Engineer: The target is a bacterial D-isomer specific 2-hydroxyacid dehydrogenase catalytic domain-containing protein.

Target sequence: MIRILIADRLSAKTMDLLNEIPEFETSEKIGLSSAQLQEEIKNADALIISGSMPLSEEILNQGGDLKLIVRSSGGSGPIDTAAAQSKNIEIRTAEGHHTAQSGEKLEETIEIDVIAILKEFFNV

Starting minibinder: MSLFDLWLRSYGWTREDFEARVRRLYEVFVRNGGSDREFLKSFARRYLPMFLRFLREYRARNQ

Here is the predicted structure of the unmutated complex.
Amino acid sequence: MIRILIADRLSAKTMDLLNEIPEFETSEKIGLSSAQLQEEIKNADALIISGSMPLSEEILNQGGDLKLIVRSSGGSGPIDTAAAQSKNIEIRTAEGHHTAQSGEKLEETIEIDVIAILKEFFNV
Amino acid sequence: MSLFDLWLRSYGWTREDFEARVRRLYEVFVRNGGSDREFLKSFARRYLPMFLRFLREYRARNQ
């Protein structure tokens, strides 16, 4: 089973879609402190987290089995890319997009990207 | 038609569709060395919230 730690709130629709993927085992834990996050990622293969969350070497060092971090909401939190590379952790941002008609519904396309990134990375 | 059938219908599923989804989940658990207890916990985590959400909506429409 691929263990996915969801540390940023996703819609009920998106959670339903993730839960229909039998290879994925989700764990939703919202509002973690940095210390709590460091503990929780020890048991995760992927992390879904706010784009505003700093990804320091201290945090990245704790993810022994962690392979992927998906930044699922806006923000520009700093990333220690050298630490991520040394730990073989890939960091992706779920950017989404808006159509010319819809312009305002970027958040929904972000969550579609989260699912797509997970499925592509783990080949599901 | 039972509440279970109405719930499945709300997702466009037949009983056969749902049985196949559950069987696939169990096969993935067995392939990964998972216990029946772990399977049952994962089954409930995935489907119980969906069913409870359906029941709340059904109750609101039929009060």
């Amino acid at each position: 089973m691929i263990r996915i730690l969801i540390a940023d709130r996703l819609s009920a629709k998106t959670m339903d879609l993730l839960n229909e993927i039998p290879e994925f085992e989700t764990s939703e834990k919202i509002g973690l402190s940095s210390a709590q996050l460091q503990e929780e990622i020890k048991n995760a293969d992927a992390l879904i987290i706010s784009g505003s969350m700093p990804l320091s070497e201290e945090i990245l060092n704790q993810g022994g089995d962690l392979k992927l971090i998906v930044r699922s909401s806006g923000g520009s939190g700093p990333i220690d890319t050298a630490a991520a590379q040394s730990k073989n952790i890939e960091i992706r941002t779920a950017e989404g997009h808006h159509t010319a008609q819809s312009g305002e519904k970027l958040e929904e396309t972000i969550e579609i990207d989260v699912i797509a990134i997970l499925k592509e990375f783990f080949n599901v | 038609m039972s509440l279970f059938d109405l719930w499945l219908r709300s997702y466009g599923w037949t009983r056969e569709d749902f049985e196949a989804r559950v069987r696939r989940l169990y096969e993935v658990f067995v392939r990964n060395g998972g216990s029946d207890r772990e399977f049952l916990k994962s089954f409930a985590r995935r489907y119980l919230p969906m069913f409870l959400r359906f029941l709340r909506e059904y109750r609101a429409r039929n009060q």

Analyst: All structures and outcomes here are computed, not measured by experiment.

Engineer: How would you characterise the impact of the binder mutation Gly34Lys on the bound state?

Analyst: It is predicted to be stabilised. This loop glycine has no lasting contact with the target, whereas lysine just grazes target Met1. Binder Asn32 also settles against Met1, so a snugger fit there may explain the gain. This mutant becomes the baseline.

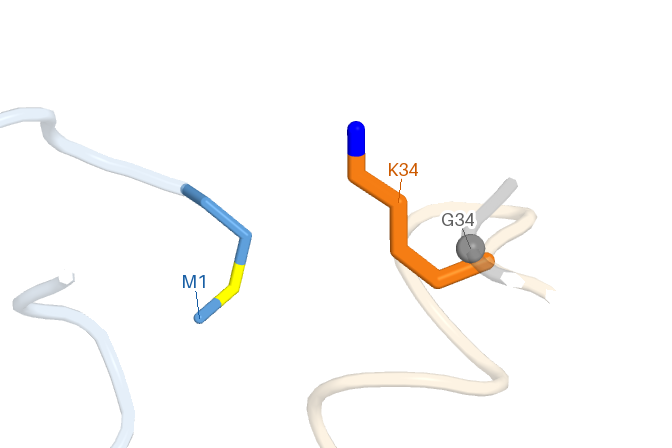
Gly34Lys near target Met1, with the old side chain gray, the new one orange and target residues blue. In every panel, a dashed line is a polar contact in that particular model; a bond that most other predictions lack is treated as absent in the text.

Engineer: What is your best estimate for Phe29Leu, Arg46Lys and Arg53Tyr together: stronger, weaker or unchanged binding?

Analyst: Much weaker, by this estimate, with no reliable placement of the binder. In the baseline, Phe29 rests on target Met1 and Arg53 forms a salt bridge with target Asp16. Arg46 hydrogen-bonds to the target backbone at Asn19, Ile21 and Phe24, a network lysine would struggle to reproduce. Any of the three could be responsible, and none is kept.

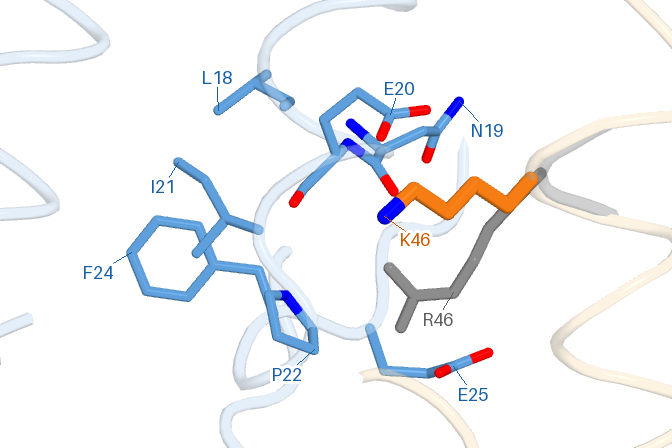
Arg46Lys, overlaid on the baseline pose, near target Asn19, Ile21, Phe24 and Glu25.

Engineer: True or false: combining Arg24Gln, Arg45Gln and Tyr47Ile changes binding very little.

Analyst: False; predicted binding deteriorates sharply, and no dependable complex emerges. Arg24 normally lies against target Pro22, Arg45 bonds to target Asn19, Glu25 and Thr26, and Tyr47 hydrogen-bonds to target Glu20. Removing two positive charges and a hydroxyl probably suits this acidic surface poorly. The baseline stands.

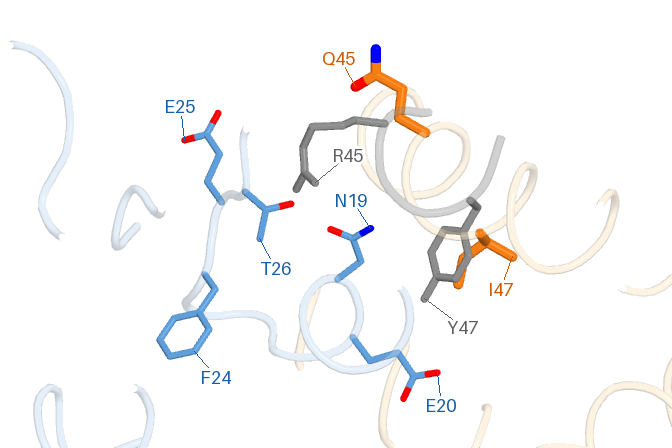
Arg45Gln and Tyr47Ile near target Asn19, Glu20, Glu25 and Thr26.

Engineer: What does Tyr11Lys, in the binder's first helix, do to the bound state?

Analyst: The prediction is a large stabilisation. Tyrosine hydrogen-bonds to target Asp16, while lysine forms a salt bridge with target Glu20 instead. Pairing opposite charges appears to outweigh both the lost hydrogen bond and the loss of binder Arg45's packing against target Thr26. Lys11 joins the baseline.

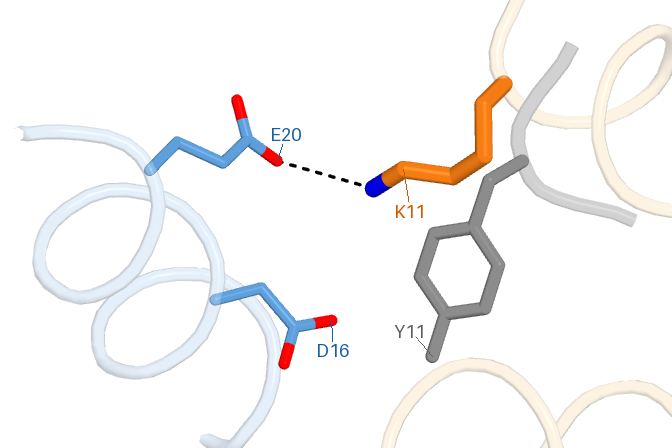
Tyr11Lys beside target Asp16 and Glu20.

Engineer: Would you expect Glu19Arg, Phe29Met and Asp36Tyr together to strengthen, weaken or preserve binding?

Analyst: Strengthen it, by this estimate. Methionine takes over phenylalanine's contact with target Met1, while binder positions 19 and 36 have no persistent target contact before or after. Binder Arg46 gains a hydrogen bond to target Pro22's backbone, Val28 trades target Met1 for Glu23, and Ser42 loses its bond to target Glu25. A more positive binder may suit the acidic patch, but no single mutation can take the credit. All three enter the baseline.

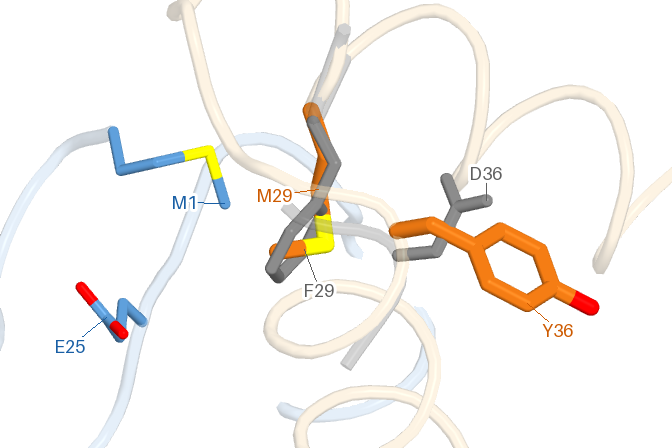
Phe29Met and Asp36Tyr with target Met1 and Glu25.

Engineer: True or false: Val28Met leaves binding about where it is in the baseline.

Analyst: False; modelled binding gets much worse. Valine, in the binder's second helix, sits against target Pro22 and Glu23. Methionine keeps both and also reaches target Met1, so the contacts don't explain the loss. Valine stays.

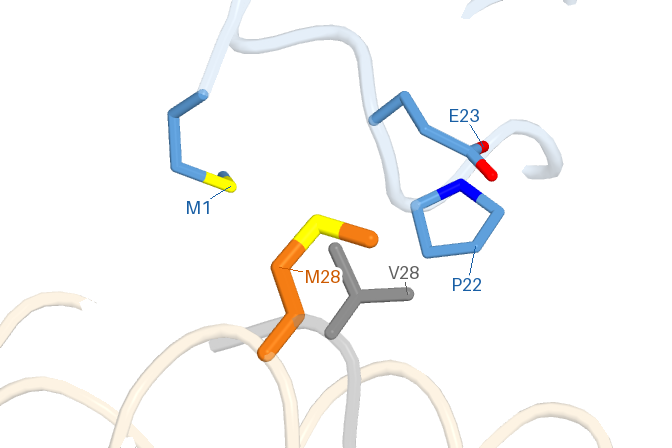
Val28Met against target Met1, Pro22 and Glu23.

Engineer: How does the bound state respond to Arg21Gln, Leu25Met and Asn32Gln?

Analyst: It is predicted to be strongly destabilised, with no trustworthy binding position. All three sites line the second helix: Arg21 pairs with target Glu20, Leu25 covers target Pro22, and Asn32 hydrogen-bonds to target Met1's backbone. The lost charge and altered side-chain reach could each contribute. The set is dropped.

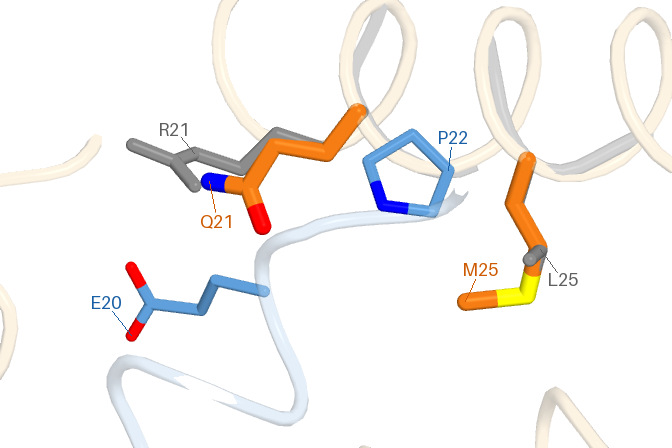
Leu25Met and Arg21Gln, overlaid on the baseline pose, near target Glu20 and Pro22.

Engineer: What is your estimate of binding with Val28Phe?

Analyst: Weaker, by this estimate. The ring retains valine's contacts with target Pro22 and Glu23 and extends to target Met1, but binder Asn32 loses its hydrogen bond and packing there. The ring may displace a useful neighbour. Bulk alone can't be the whole story, since the slimmer methionine fares worse. Valine remains.

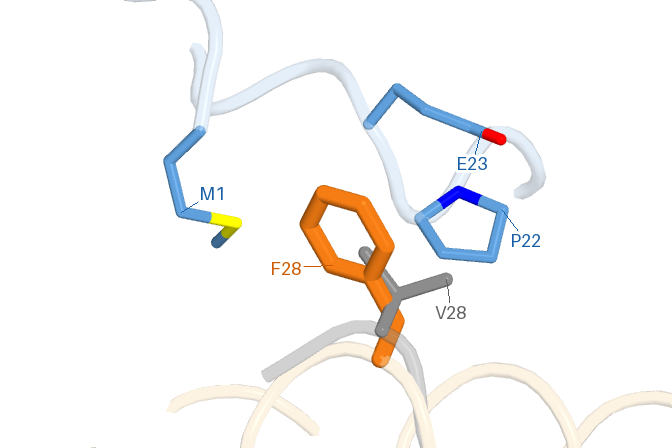
Val28Phe against target Met1, Pro22 and Glu23.

Engineer: True or false: the reversion Lys11Tyr makes little difference.

Analyst: False; computed binding falls steeply. Tyrosine recovers its hydrogen bond to target Asp16 but gives up the salt bridge with target Glu20. That mirrors the earlier swap and suggests the charged pair is worth more. Lysine is retained.

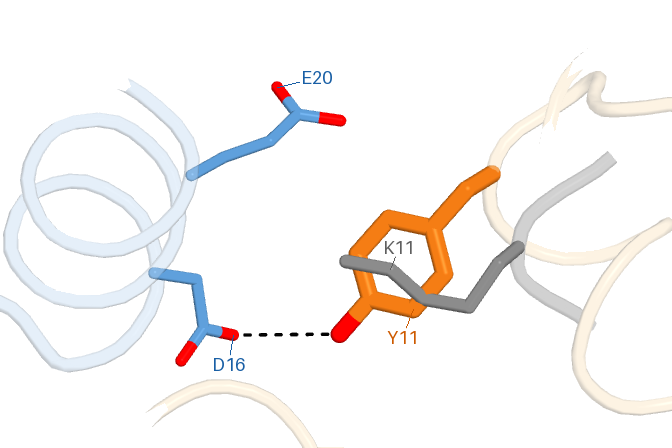
Lys11Tyr beside target Asp16 and Glu20.

Engineer: How would you describe the effect of Arg53Lys on the bound state?

Analyst: It is destabilised in the prediction. From the third helix, arginine lies against target Ala12 and forms a salt bridge with target Asp16. Lysine holds neither contact despite having the same charge, so arginine's longer reach and broad guanidinium group probably matter. Arg53 stays.

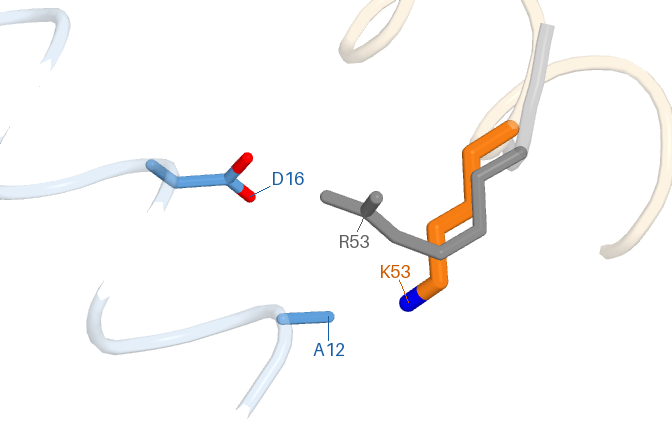
Arg53Lys near target Ala12 and Asp16.

Engineer: Do you estimate that Lys11Gly strengthens, weakens or preserves binding?

Analyst: Weakens it greatly, by this estimate. Glycine has no side chain to reach target Glu20, so the salt bridge disappears and nothing replaces it. The baseline keeps lysine.

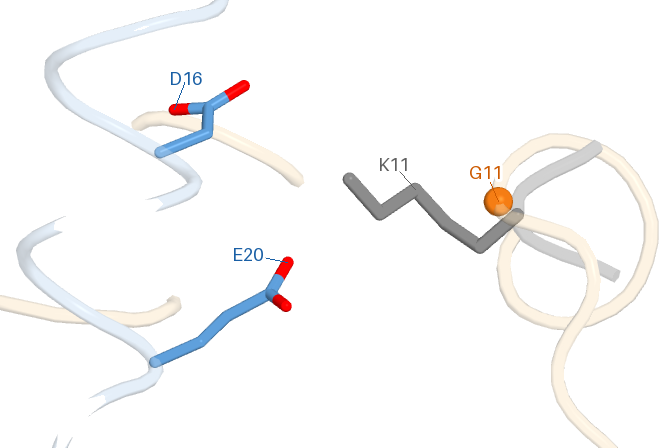
Lys11Gly near target Asp16 and Glu20.

Engineer: True or false: Lys11His has hardly any effect on binding.

Analyst: False; predicted binding drops substantially. Histidine finds no stable partner on the target. It is shorter than lysine and mostly uncharged at neutral pH, which likely makes it a poor match for target Glu20. It isn't adopted.

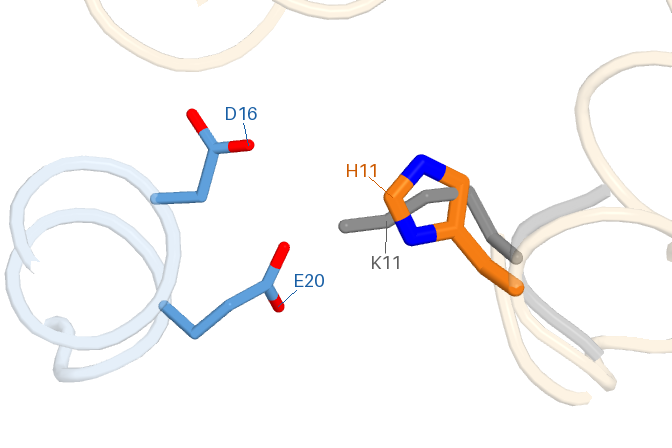
Lys11His near target Asp16 and Glu20.

Engineer: What happens to the bound state with Arg21Met?

Analyst: The model has it heavily destabilised. Arginine's salt bridge with target Glu20 gives way to a glancing touch. Methionine is long but uncharged, so this position apparently needs its charge even with binder Lys11 serving the same glutamate. Arg21 is kept.

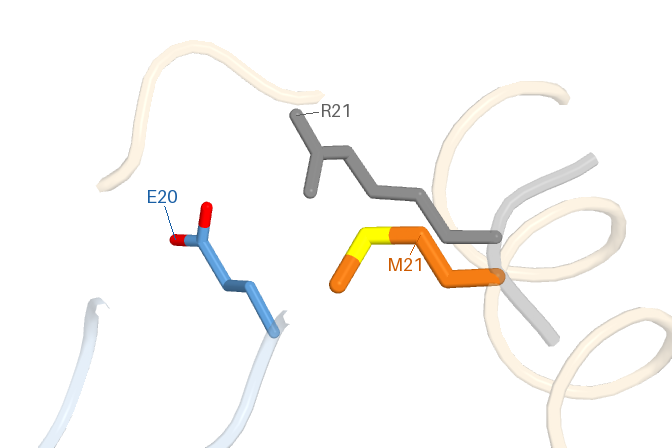
Arg21Met beside target Glu20.

Engineer: What is your best estimate for Val28Ile, Arg46Ala and Arg53Glu combined?

Analyst: Weaker binding, by this estimate, and in a different orientation. Residue 28 leaves target Pro22 and Glu23 for Ile2, Lys67 and Phe122. Ala46 touches target Met1 and Pro22 but cannot make arginine's backbone bonds, and Glu53 lacks arginine's contacts with target Ala12 and Asp16. Losing both arginines may release the original arrangement, though the causes can't be separated. The baseline is unchanged.

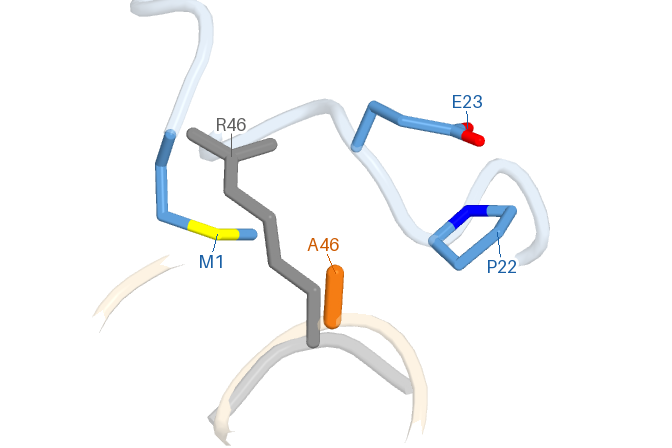
Arg46Ala, with the baseline binder overlaid on the new pose, near target Met1, Pro22 and Glu23.

Engineer: True or false: binding is much the same with Lys11Gln.

Analyst: False; it is expected to be far weaker. Neutral glutamine loses the salt bridge to target Glu20 and forms no lasting contact, and new packing between binder Arg46 and target Pro22 doesn't compensate. Polarity without positive charge seems insufficient here. Lys11 remains.

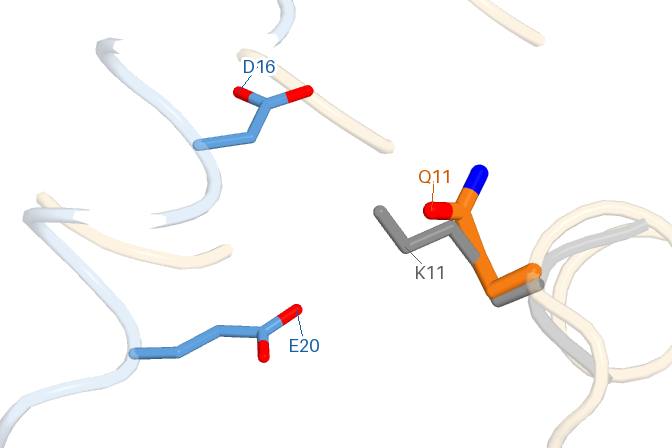
Lys11Gln near target Asp16 and Glu20.

Engineer: How do Val28His, Met29Phe and Ala44Arg together affect the bound state?

Analyst: They are predicted to destabilise it severely, leaving the binder's placement uncertain. In the baseline, Val28 meets target Pro22 and Glu23, Met29 meets target Met1, and Ala44 has no regular target contact. Histidine is a plausible culprit, given the other results at 28 and phenylalanine's presence at 29 in the starting design, but it isn't tested alone. None carries forward.

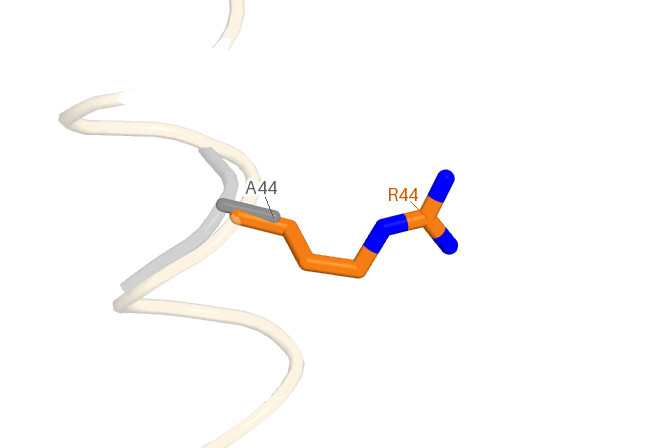
Ala44Arg, overlaid on the baseline pose, with no target residue close enough to draw.

Engineer: Would Arg24Lys, Arg46Met and Arg53Lys together strengthen, weaken or preserve binding?

Analyst: Weaken it markedly, by this estimate, with no convincing docked structure. Baseline Arg24 contacts target Pro22 and pairs with target Glu23, which lysine might not match. Methionine's side chain cannot donate Arg46's hydrogen bonds to the target backbone, and Arg53Lys is already unfavorable alone. The arginines stay.

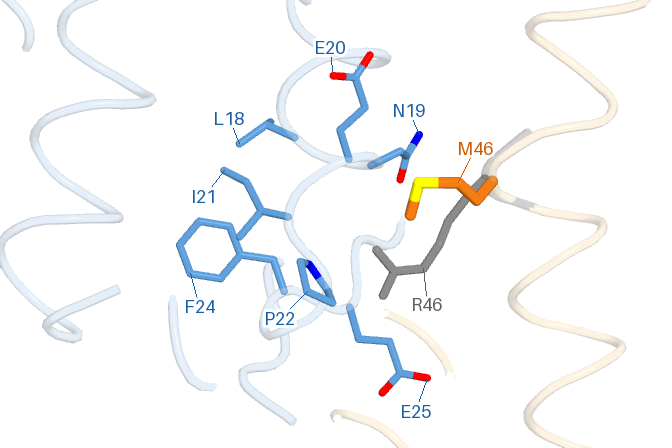
Arg46Met, overlaid on the baseline pose, near target Asn19, Ile21, Pro22 and Phe24.

Engineer: True or false: Lys34Arg, Arg46Glu and Met50Glu together change binding very little.

Analyst: False; predicted binding deteriorates badly, and the complex can't be placed with confidence. Lys34 only brushes target Met1, so that swap looks mildest. Glutamate at 46 would face backbone oxygens that need hydrogen-bond donors, and glutamate at 50 would put a negative charge where methionine rests on target Asp16. Repulsion is plausible at both. The baseline holds.

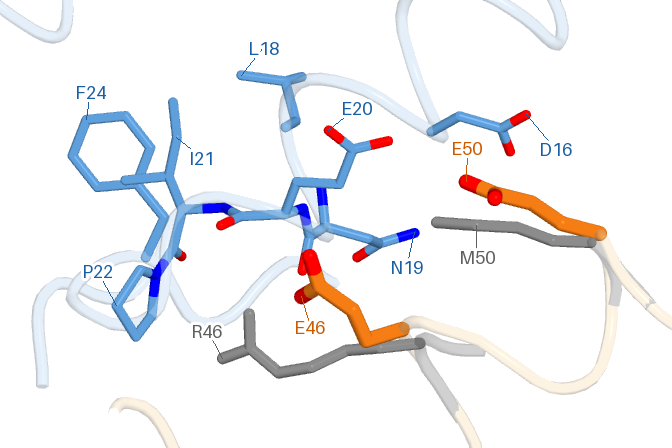
Arg46Glu and Met50Glu, overlaid on the baseline pose, near target Asp16, Asn19, Ile21, Pro22 and Phe24.

Engineer: Which design comes out best overall?

Analyst: The baseline carrying Tyr11Lys, Glu19Arg, Phe29Met, Gly34Lys and Asp36Tyr. It is predicted to bind far better than the starting design, with a confidently modelled interface.

Final sequence: MSLFDLWLRSKGWTREDFRARVRRLYEVMVRNGKSYREFLKSFARRYLPMFLRFLREYRARNQ

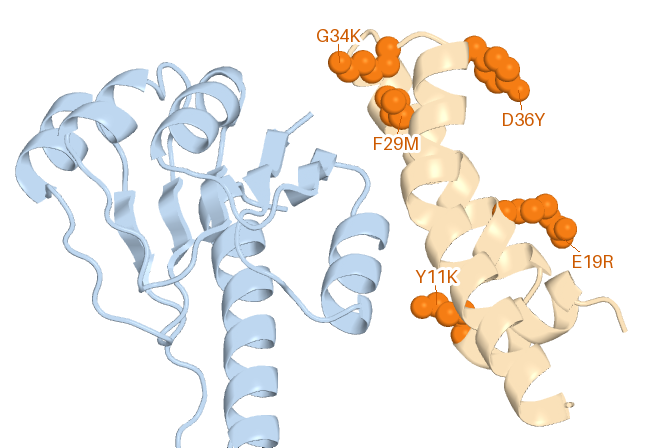
The final complex, with the target pale blue, the binder pale orange and side chains that differ from the start as orange spheres.

Engineer: What does this target want from a binder?

Analyst: The predictions favor positive side chains that reach its acidic residues. The firmest evidence, from single mutations, supports binder Lys11 and Arg21 pairing with target Glu20, and binder Arg53 with target Asp16. Arginine also appears suited to position 46, bonding to the target backbone at Asn19, Ile21, Pro22 and Phe24, to 45, bonding to target Asn19 and Thr26, and to 24, pairing with target Glu23. Those three are only ever changed alongside other positions, so their individual worth is less certain.

Around these, the modelled interface uses nonpolar packing: binder Leu25 and a compact Val28 against target Pro22, Trp13 against target Glu20, Met50 against target Asp16, and Met29 against target Met1. Binder Asn32 holds Met1's backbone, and lysine is preferred to glycine at nearby position 34.

The predictions argue against neutral residues at 11 or 21, lysine at 53, methionine or phenylalanine at 28 and, more tentatively, any replacement of Arg46 or acidic residues facing this patch. They favor the right charge with the right reach over simply touching more of the target.